Target, a protein tyrosine phosphatase from Schistosoma haematobium: MDEIIPGLWLGPMPFAENISVLKRNGIMSILTLDILPLDCNVFKGFNMKFLYLRDEPSQDLLEILEDALSFIDESIKNNSNILVHCAMGVSRSASVVIAYLMRRNHLSYEEAYNIVSTKRSIL

Starting nanobody, numbered sequentially rather than by an antibody scheme: QVQLQESGGGLVQAGGSLRLSCAASGTIFDVLMMGWYRQAPGKERELVASIFINGVTNYADSVKGRFTISRDNAKNTVYLQMNSLKPEDTAVYYCAVLKPDPDRPFDLVWYWGQGTQVTVSS

The two are predicted to dock like this:
Amino acid sequence: MDEIIPGLWLGPMPFAENISVLKRNGIMSILTLDILPLDCNVFKGFNMKFLYLRDEPSQDLLEILEDALSFIDESIKNNSNILVHCAMGVSRSASVVIAYLMRRNHLSYEEAYNIVSTKRSIL
Amino acid sequence: QVQLQESGGGLVQAGGSLRLSCAASGTIFDVLMMGWYRQAPGKERELVASIFINGVTNYADSVKGRFTISRDNAKNTVYLQMNSLKPEDTAVYYCAVLKPDPDRPFDLVWYWGQGTQVTVSS
Repeated sequence: MDEIIPGLWLGPMPFAENISVLKRNGIMSILTLDILPLDCNVFKGFNMKFLYLRDEPSQDLLEILEDALSFIDESIKNNSNILVHCAMGVSRSASVVIAYLMRRNHLSYEEAYNIVSTKRSIL
Repeated sequence: QVQLQESGGGLVQAGGSLRLSCAASGTIFDVLMMGWYRQAPGKERELVASIFINGVTNYADSVKGRFTISRDNAKNTVYLQMNSLKPEDTAVYYCAVLKPDPDRPFDLVWYWGQGTQVTVSS
């Protein structure tokens, strides 16, 4: 997982062994963009949000975008670093992080994409 | 937090060349992007060229093949080599830097230079 801007992390699906790393980086919020949520018993104590999103070209990101961006903003307001993830952290979650940078910072797609790819080169 | 000093503008005939320089100082360790924007009278400010911390460059279509952005990391300076200049390139050229806000790191902040006039006569 990679820190795209201070406090905003992008990565693949976390497992139980990743919990210590998440906490060490101040991550207390997790946004899941996948077909299944994380196990709430494994990730107890995290502020979690699940948004259903298939990894396919026809999937309409706009349907879930407002909820995703609002959750990221709320995590920031509560001084919680956030992990935004999907399975691999290269498609669905990257698109949401790009959209967040575009909206919050008034960036073009190209500017936001290049910032993300600078920090996470496997896009 | 960041100060930008542009130089290299001036008057040049069409087909000529200019090289713009922008030296960045202050808190620059967390800069994400440096670049050049321009604004002609009565027009909106537009991107000319940008360079990201990983060396990726980006250009407006109107300047591709004529302009080259480069960076000297040791001097924290970005350059714009402008060749084959046209009258439509006449504008005030602004150096720009994008970095996290020191007080709100989730917010990215633009820092702008004062601008340098480029005038291309026909």

The site had a largely hydrophobic patch formed by target I5, P6, G7, L8, I76 and Y100, with R104 and N105 alongside. Target L107 led from there into a helix presenting E110, E111, N114, I115 and T118. In the starting design, CDR3 covered the patch and reached L107 and E111, while CDR1 and CDR2 lay against the helix. All structures and effects on binding described here were computed, not measured. Each design was compared with the template, meaning the best design up to that point, and every substitution was in the nanobody.

The first design, D107T in CDR3, was predicted to destabilize the complex severely. D107 had formed a salt bridge with target R104, and the variant could not be placed on the target with confidence. Threonine is uncharged, so loss of that ion pair was the likely cause.

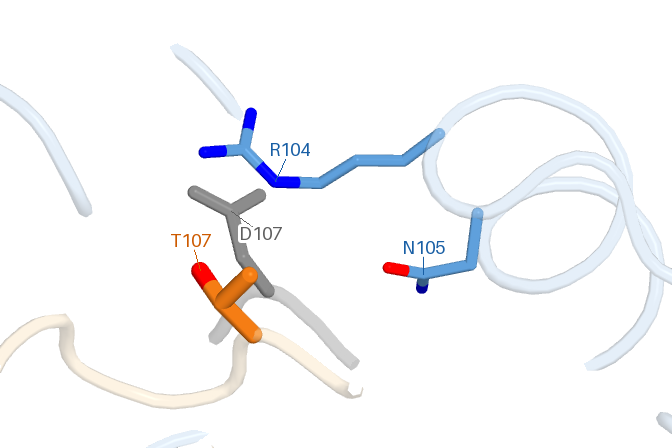
D107T overlaid on the template's pose near target R104 and N105, with the old side chain gray, the new one orange and target residues blue. Each close-up shows one of several predicted models, with close polar atoms joined by dashes; the description keeps to bonds found in a majority of the models.

With W110Y, also in CDR3, predicted affinity decreased sharply. The tryptophan had rested against target L107 and E111, whereas the tyrosine variant had no reliable binding mode. The smaller ring probably gave up surface coverage without offering anything in return.

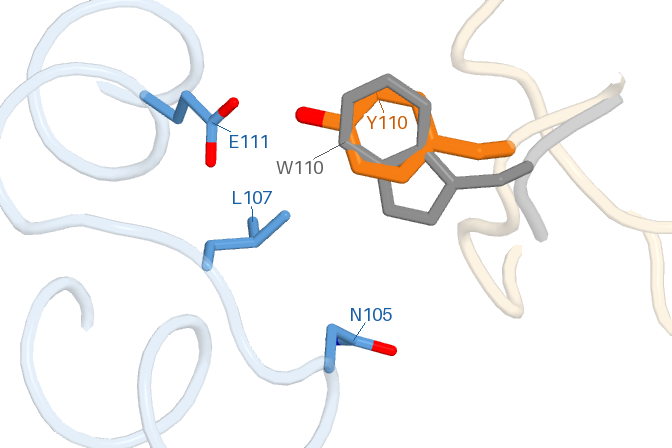
W110Y overlaid on the template's pose, with target N105, L107 and E111.

F52Q in CDR2 was predicted to be very harmful. F52 had lain across target E111, N114 and I115, and with glutamine the model did not settle on a position for the nanobody. Even polar helix residues expose carbon surface, which a flat ring presumably covered better than a flexible amide could.

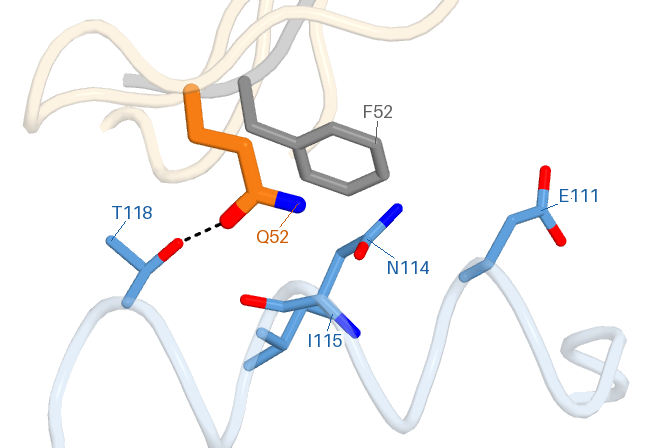
F52Q beside target E111, N114, I115 and T118.

P100T in CDR3 left predicted affinity essentially unchanged. Threonine touched target P6 just as proline had. Nearby, the backbone of nanobody F106 gained hydrogen bonds to target P6 and R104, while nanobody P105 lost contact with P6. These shifts may have cancelled out, and the starting design remained the template.

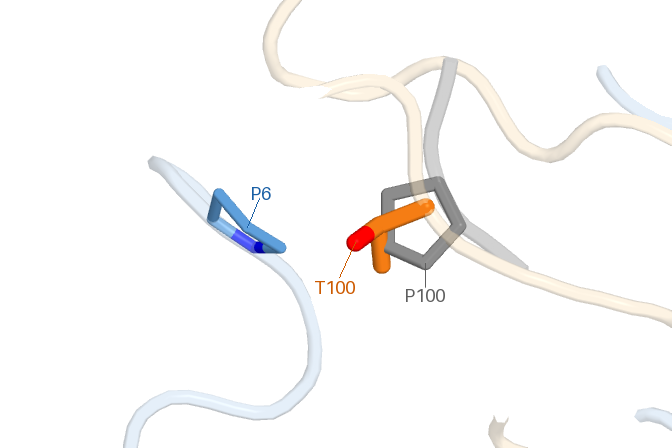
P100T next to target P6.

The design combining I53A in CDR2 with V109I in CDR3 was predicted to bind more tightly. I53 had packed against target T118, which alanine only grazed, and position 109 made no consistent target contact as either valine or isoleucine. The contacts did not explain the gain, and neither substitution was tested alone. Both were carried into the new template.

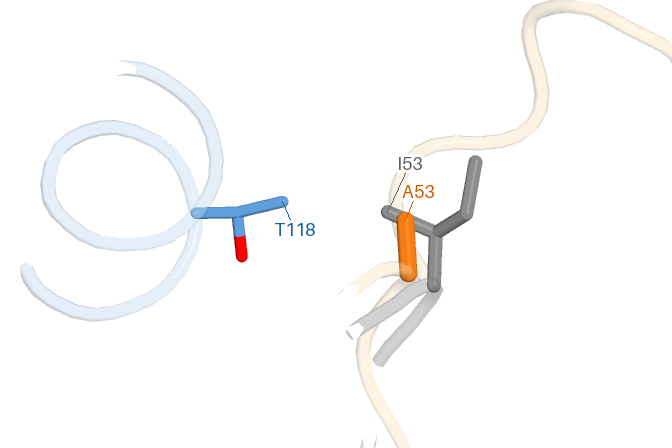
I53A next to target T118.

For N54L in CDR2 together with L108F and W110R in CDR3, predicted affinity was far lower. In the template, N54 had packed on target T118 and hydrogen-bonded to it. L108 had touched target I5 and N105, with a backbone hydrogen bond to the latter, and W110 had leaned on target E111. The variant gave no dependable structure of the complex. Leucine could not have kept the side-chain hydrogen bond, and phenylalanine may have been too bulky, but this design could not separate the three effects.

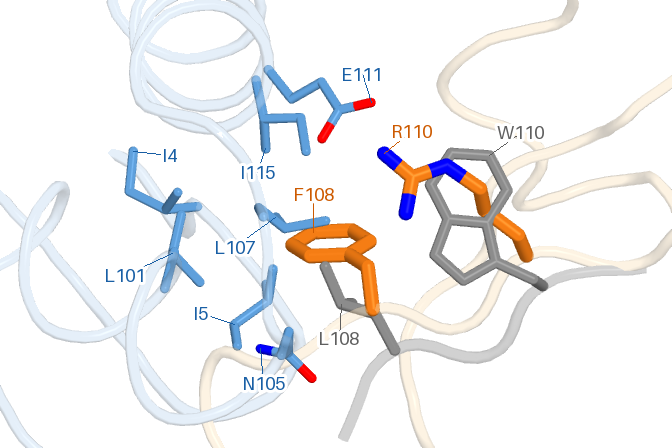
L108F and W110R overlaid on the template's pose, with target residues including I5, N105, L107 and E111.

F52R and V56S in CDR2, combined with F106D in CDR3, were predicted to destabilize the complex greatly. F52 had covered target E111, N114 and I115, V56 had just brushed N114, and F106 had sat against target G7, I76 and I82. No trustworthy placement emerged for the variant. Two aromatic contact residues had become charged at once, and an aspartate would be costly to bury in the hydrophobic patch, though each substitution's share was unknown.

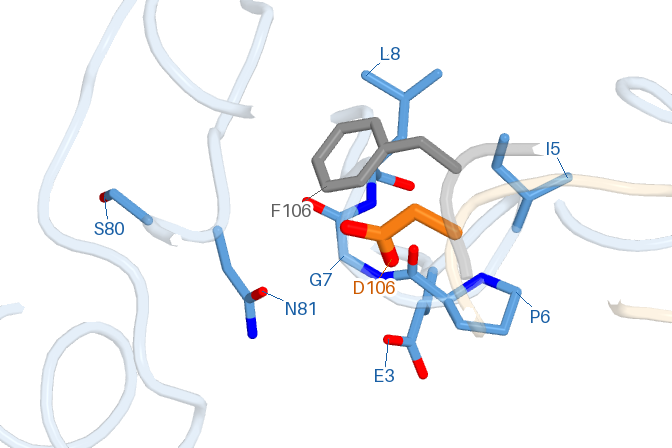
F106D overlaid on the template's pose, with target residues including I5, P6, G7 and L8.

When W110R was made alone, predicted affinity increased. Tryptophan had only packed against target E111, whereas arginine formed a salt bridge with it. The rest of CDR3 adjusted too: P105 traded target P6 for I76 and gained a backbone hydrogen bond to target R104, and F106 picked up target I5. The complementary charge plausibly explained why arginine helped where neutral tyrosine had not. It also suggested that N54L, L108F or their combination had caused the loss in the earlier triple substitution. This design became the template.

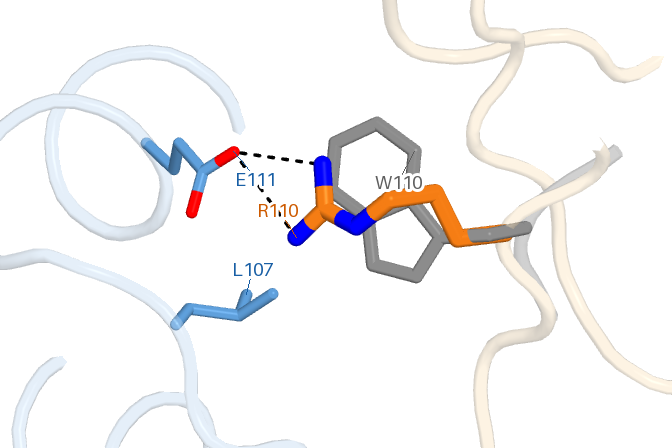
W110R with target L107 and E111.

The CDR3 substitutions D101E, P105L and F106V together were predicted to stabilize the complex. Position 101 had no lasting target contact before or after. L105 lost the proline's backbone hydrogen bond to target R104, but reached target P6 as well as I76. F106 had spread over target I5, G7, L8, I72, I76, I82 and Y100, while the smaller V106 packed on I5, I76, Y100 and R104. It kept a backbone hydrogen bond to target N105 and added one to the backbone of P6.

Elsewhere, nanobody L108 regained contact with target I5, and the nanobody's own R104 came close to target R104, a potentially repulsive pairing. A smaller side chain at 106 may have let the backbone sit closer while leucine covered the neighboring surface, but no single substitution could be credited. All three went into the template.

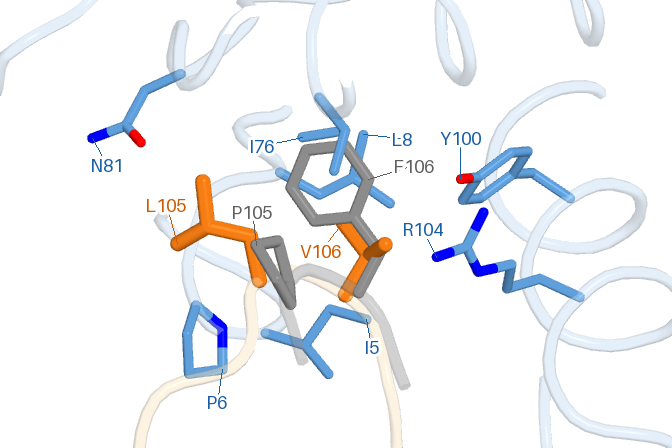
F106V and P105L among target residues including I5, P6, I76, Y100 and R104.

P100I was predicted to make the nanobody bind much more weakly. Isoleucine still touched target P6, but nanobody L108 lost its contact with target I5. That modest change hardly accounted for so large a drop. Threonine had been tolerated here on an earlier template, so either the larger side chain or the remodelled loop may have made the difference.

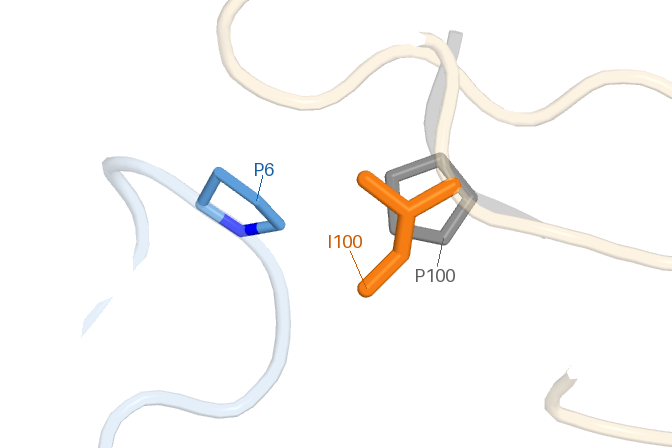
P100I next to target P6.

Predicted affinity fell steeply with the CDR2 pair F52L and N58L. L52 kept target N114 but no longer reached E111 or I115, although nanobody M33 now touched E111. L58 packed on target E110 as asparagine had. The shrunken footprint at 52 was the more visible change, and it fit the idea that this helix suited a broad ring, but N58L could also have contributed.

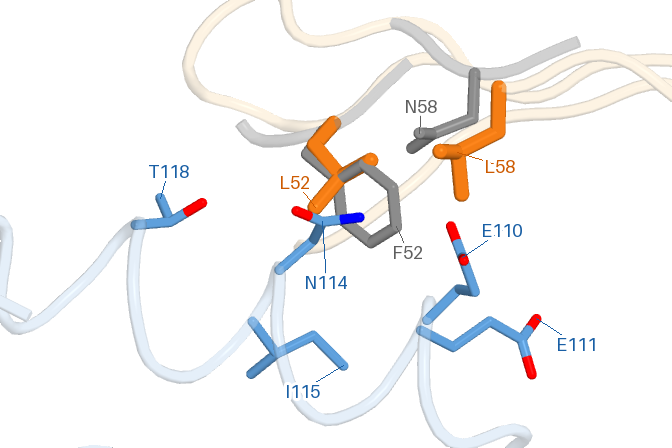
F52L and N58L along target E110, E111, N114, I115 and T118.

The design carrying F52K and L108F was predicted to be far less tightly bound. The template's F52 had spanned target E111, N114 and I115, and its L108 had packed on target I5 and N105 while hydrogen-bonding to N105 through the backbone. The variant's position on the target was uncertain. Lysine might in principle have paired with E111, but there was no sign that this made up for the ring. Both positions had also been changed in earlier weak designs, so either could have been responsible.

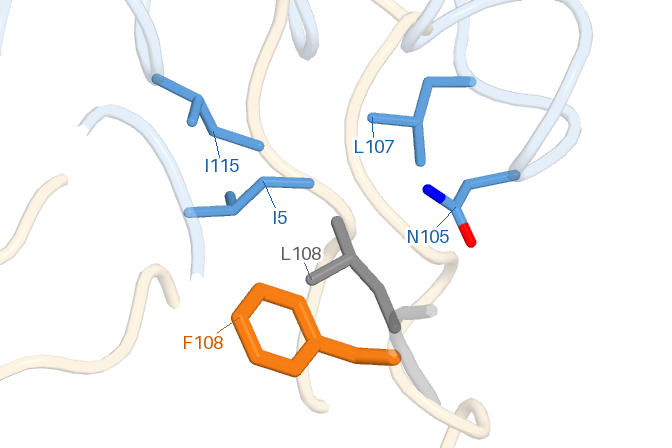
L108F overlaid on the template's pose, with target I5, N105, L107 and I115.

L32V in CDR1 and L98I in CDR3 were together predicted to be strongly harmful. V32 still contacted target I115, but I98 only skimmed target L107 and E111, where leucine had packed properly on L107. Nanobody L105 also lost target P6. Both new residues branch next to the backbone, so the pair probably cost reach and fit despite remaining hydrophobic.

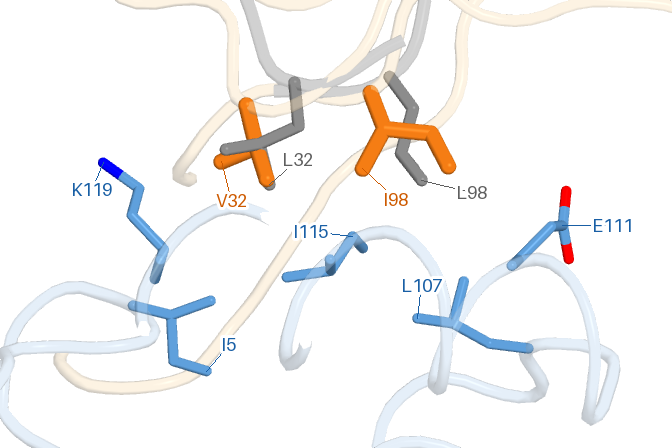
L32V and L98I with target I5, L107, E111, I115 and K119.

With V106P, predicted affinity was much lower. Valine had packed on target I5, I76, Y100 and R104 and made backbone hydrogen bonds to P6 and N105, and the proline variant yielded no convincing complex. Proline lacks a backbone NH and restricts the loop's shape, so it likely disrupted that hydrogen bonding.

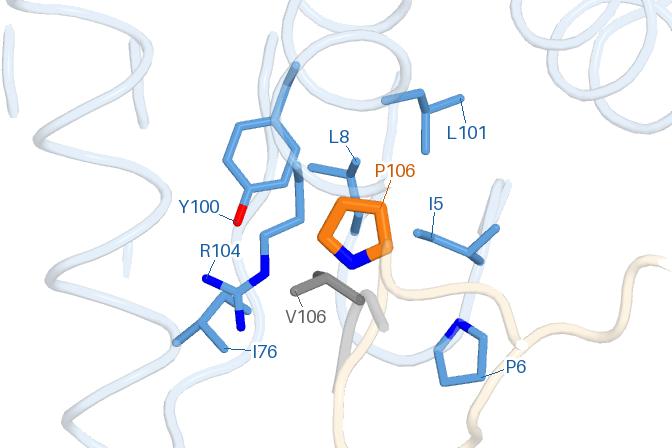
V106P overlaid on the template's pose, with target residues including I5, P6, I76, Y100 and R104.

V106A was also predicted to destabilize the complex substantially. Alanine retained the backbone hydrogen bonds to target P6 and N105 and still touched I76 and R104, but it no longer reached I5 or Y100. The backbone bonds were apparently not enough without a side chain large enough to fill the patch.

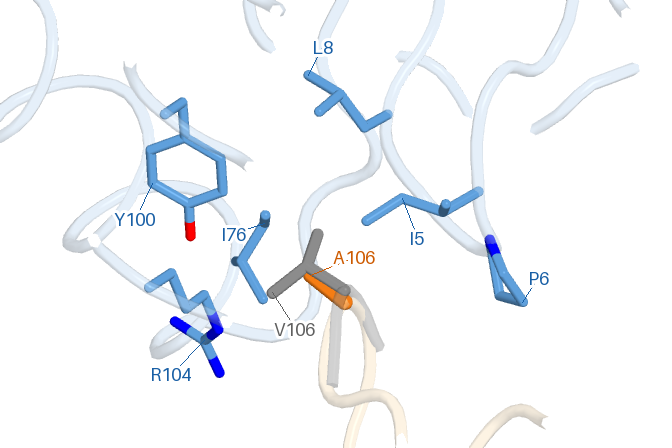
V106A with target I5, P6, L8, I76, Y100 and R104.

The best design overall therefore carried I53A, D101E, P105L, F106V, V109I and W110R. Its interface was modelled with confidence, and its predicted affinity was far higher than that of the starting nanobody.

Final sequence: QVQLQESGGGLVQAGGSLRLSCAASGTIFDVLMMGWYRQAPGKERELVASIFANGVTNYADSVKGRFTISRDNAKNTVYLQMNSLKPEDTAVYYCAVLKPEPDRLVDLIRYWGQGTQVTVSS

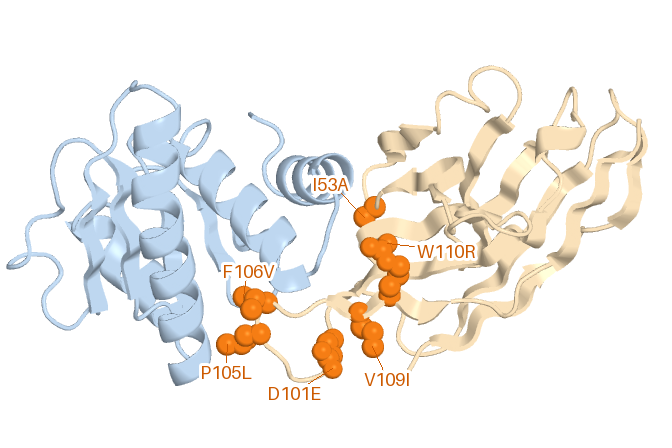
The whole final complex, with the target pale blue, the nanobody pale orange and the side chains that differ from the start as orange spheres.

For this target, the predictions favored a CDR3 that combined hydrophobic packing with backbone hydrogen bonds. Nanobody L105, V106 and L108 covered the patch around target I5, P6, I76 and Y100, with position 106 needing more bulk than alanine and a backbone free to bond to P6 and N105. Complementary charges were favored alongside, an aspartate at nanobody 107 for target R104 and an arginine at 110 for target E111. On the helix, the preferred arrangement was an aromatic F52 across target E111, N114 and I115, with nanobody N54 hydrogen-bonding to target T118, and leucines at 32 and 98 reaching target I115 and L107.

The clearest things to avoid, by the same predictions, were the single substitutions D107T, W110Y, F52Q, P100I, V106P and V106A. Other replacements of F52, along with F106D, L108F, N54L, N58L and the L32V and L98I pair, also looked risky, although they appeared only in combinations.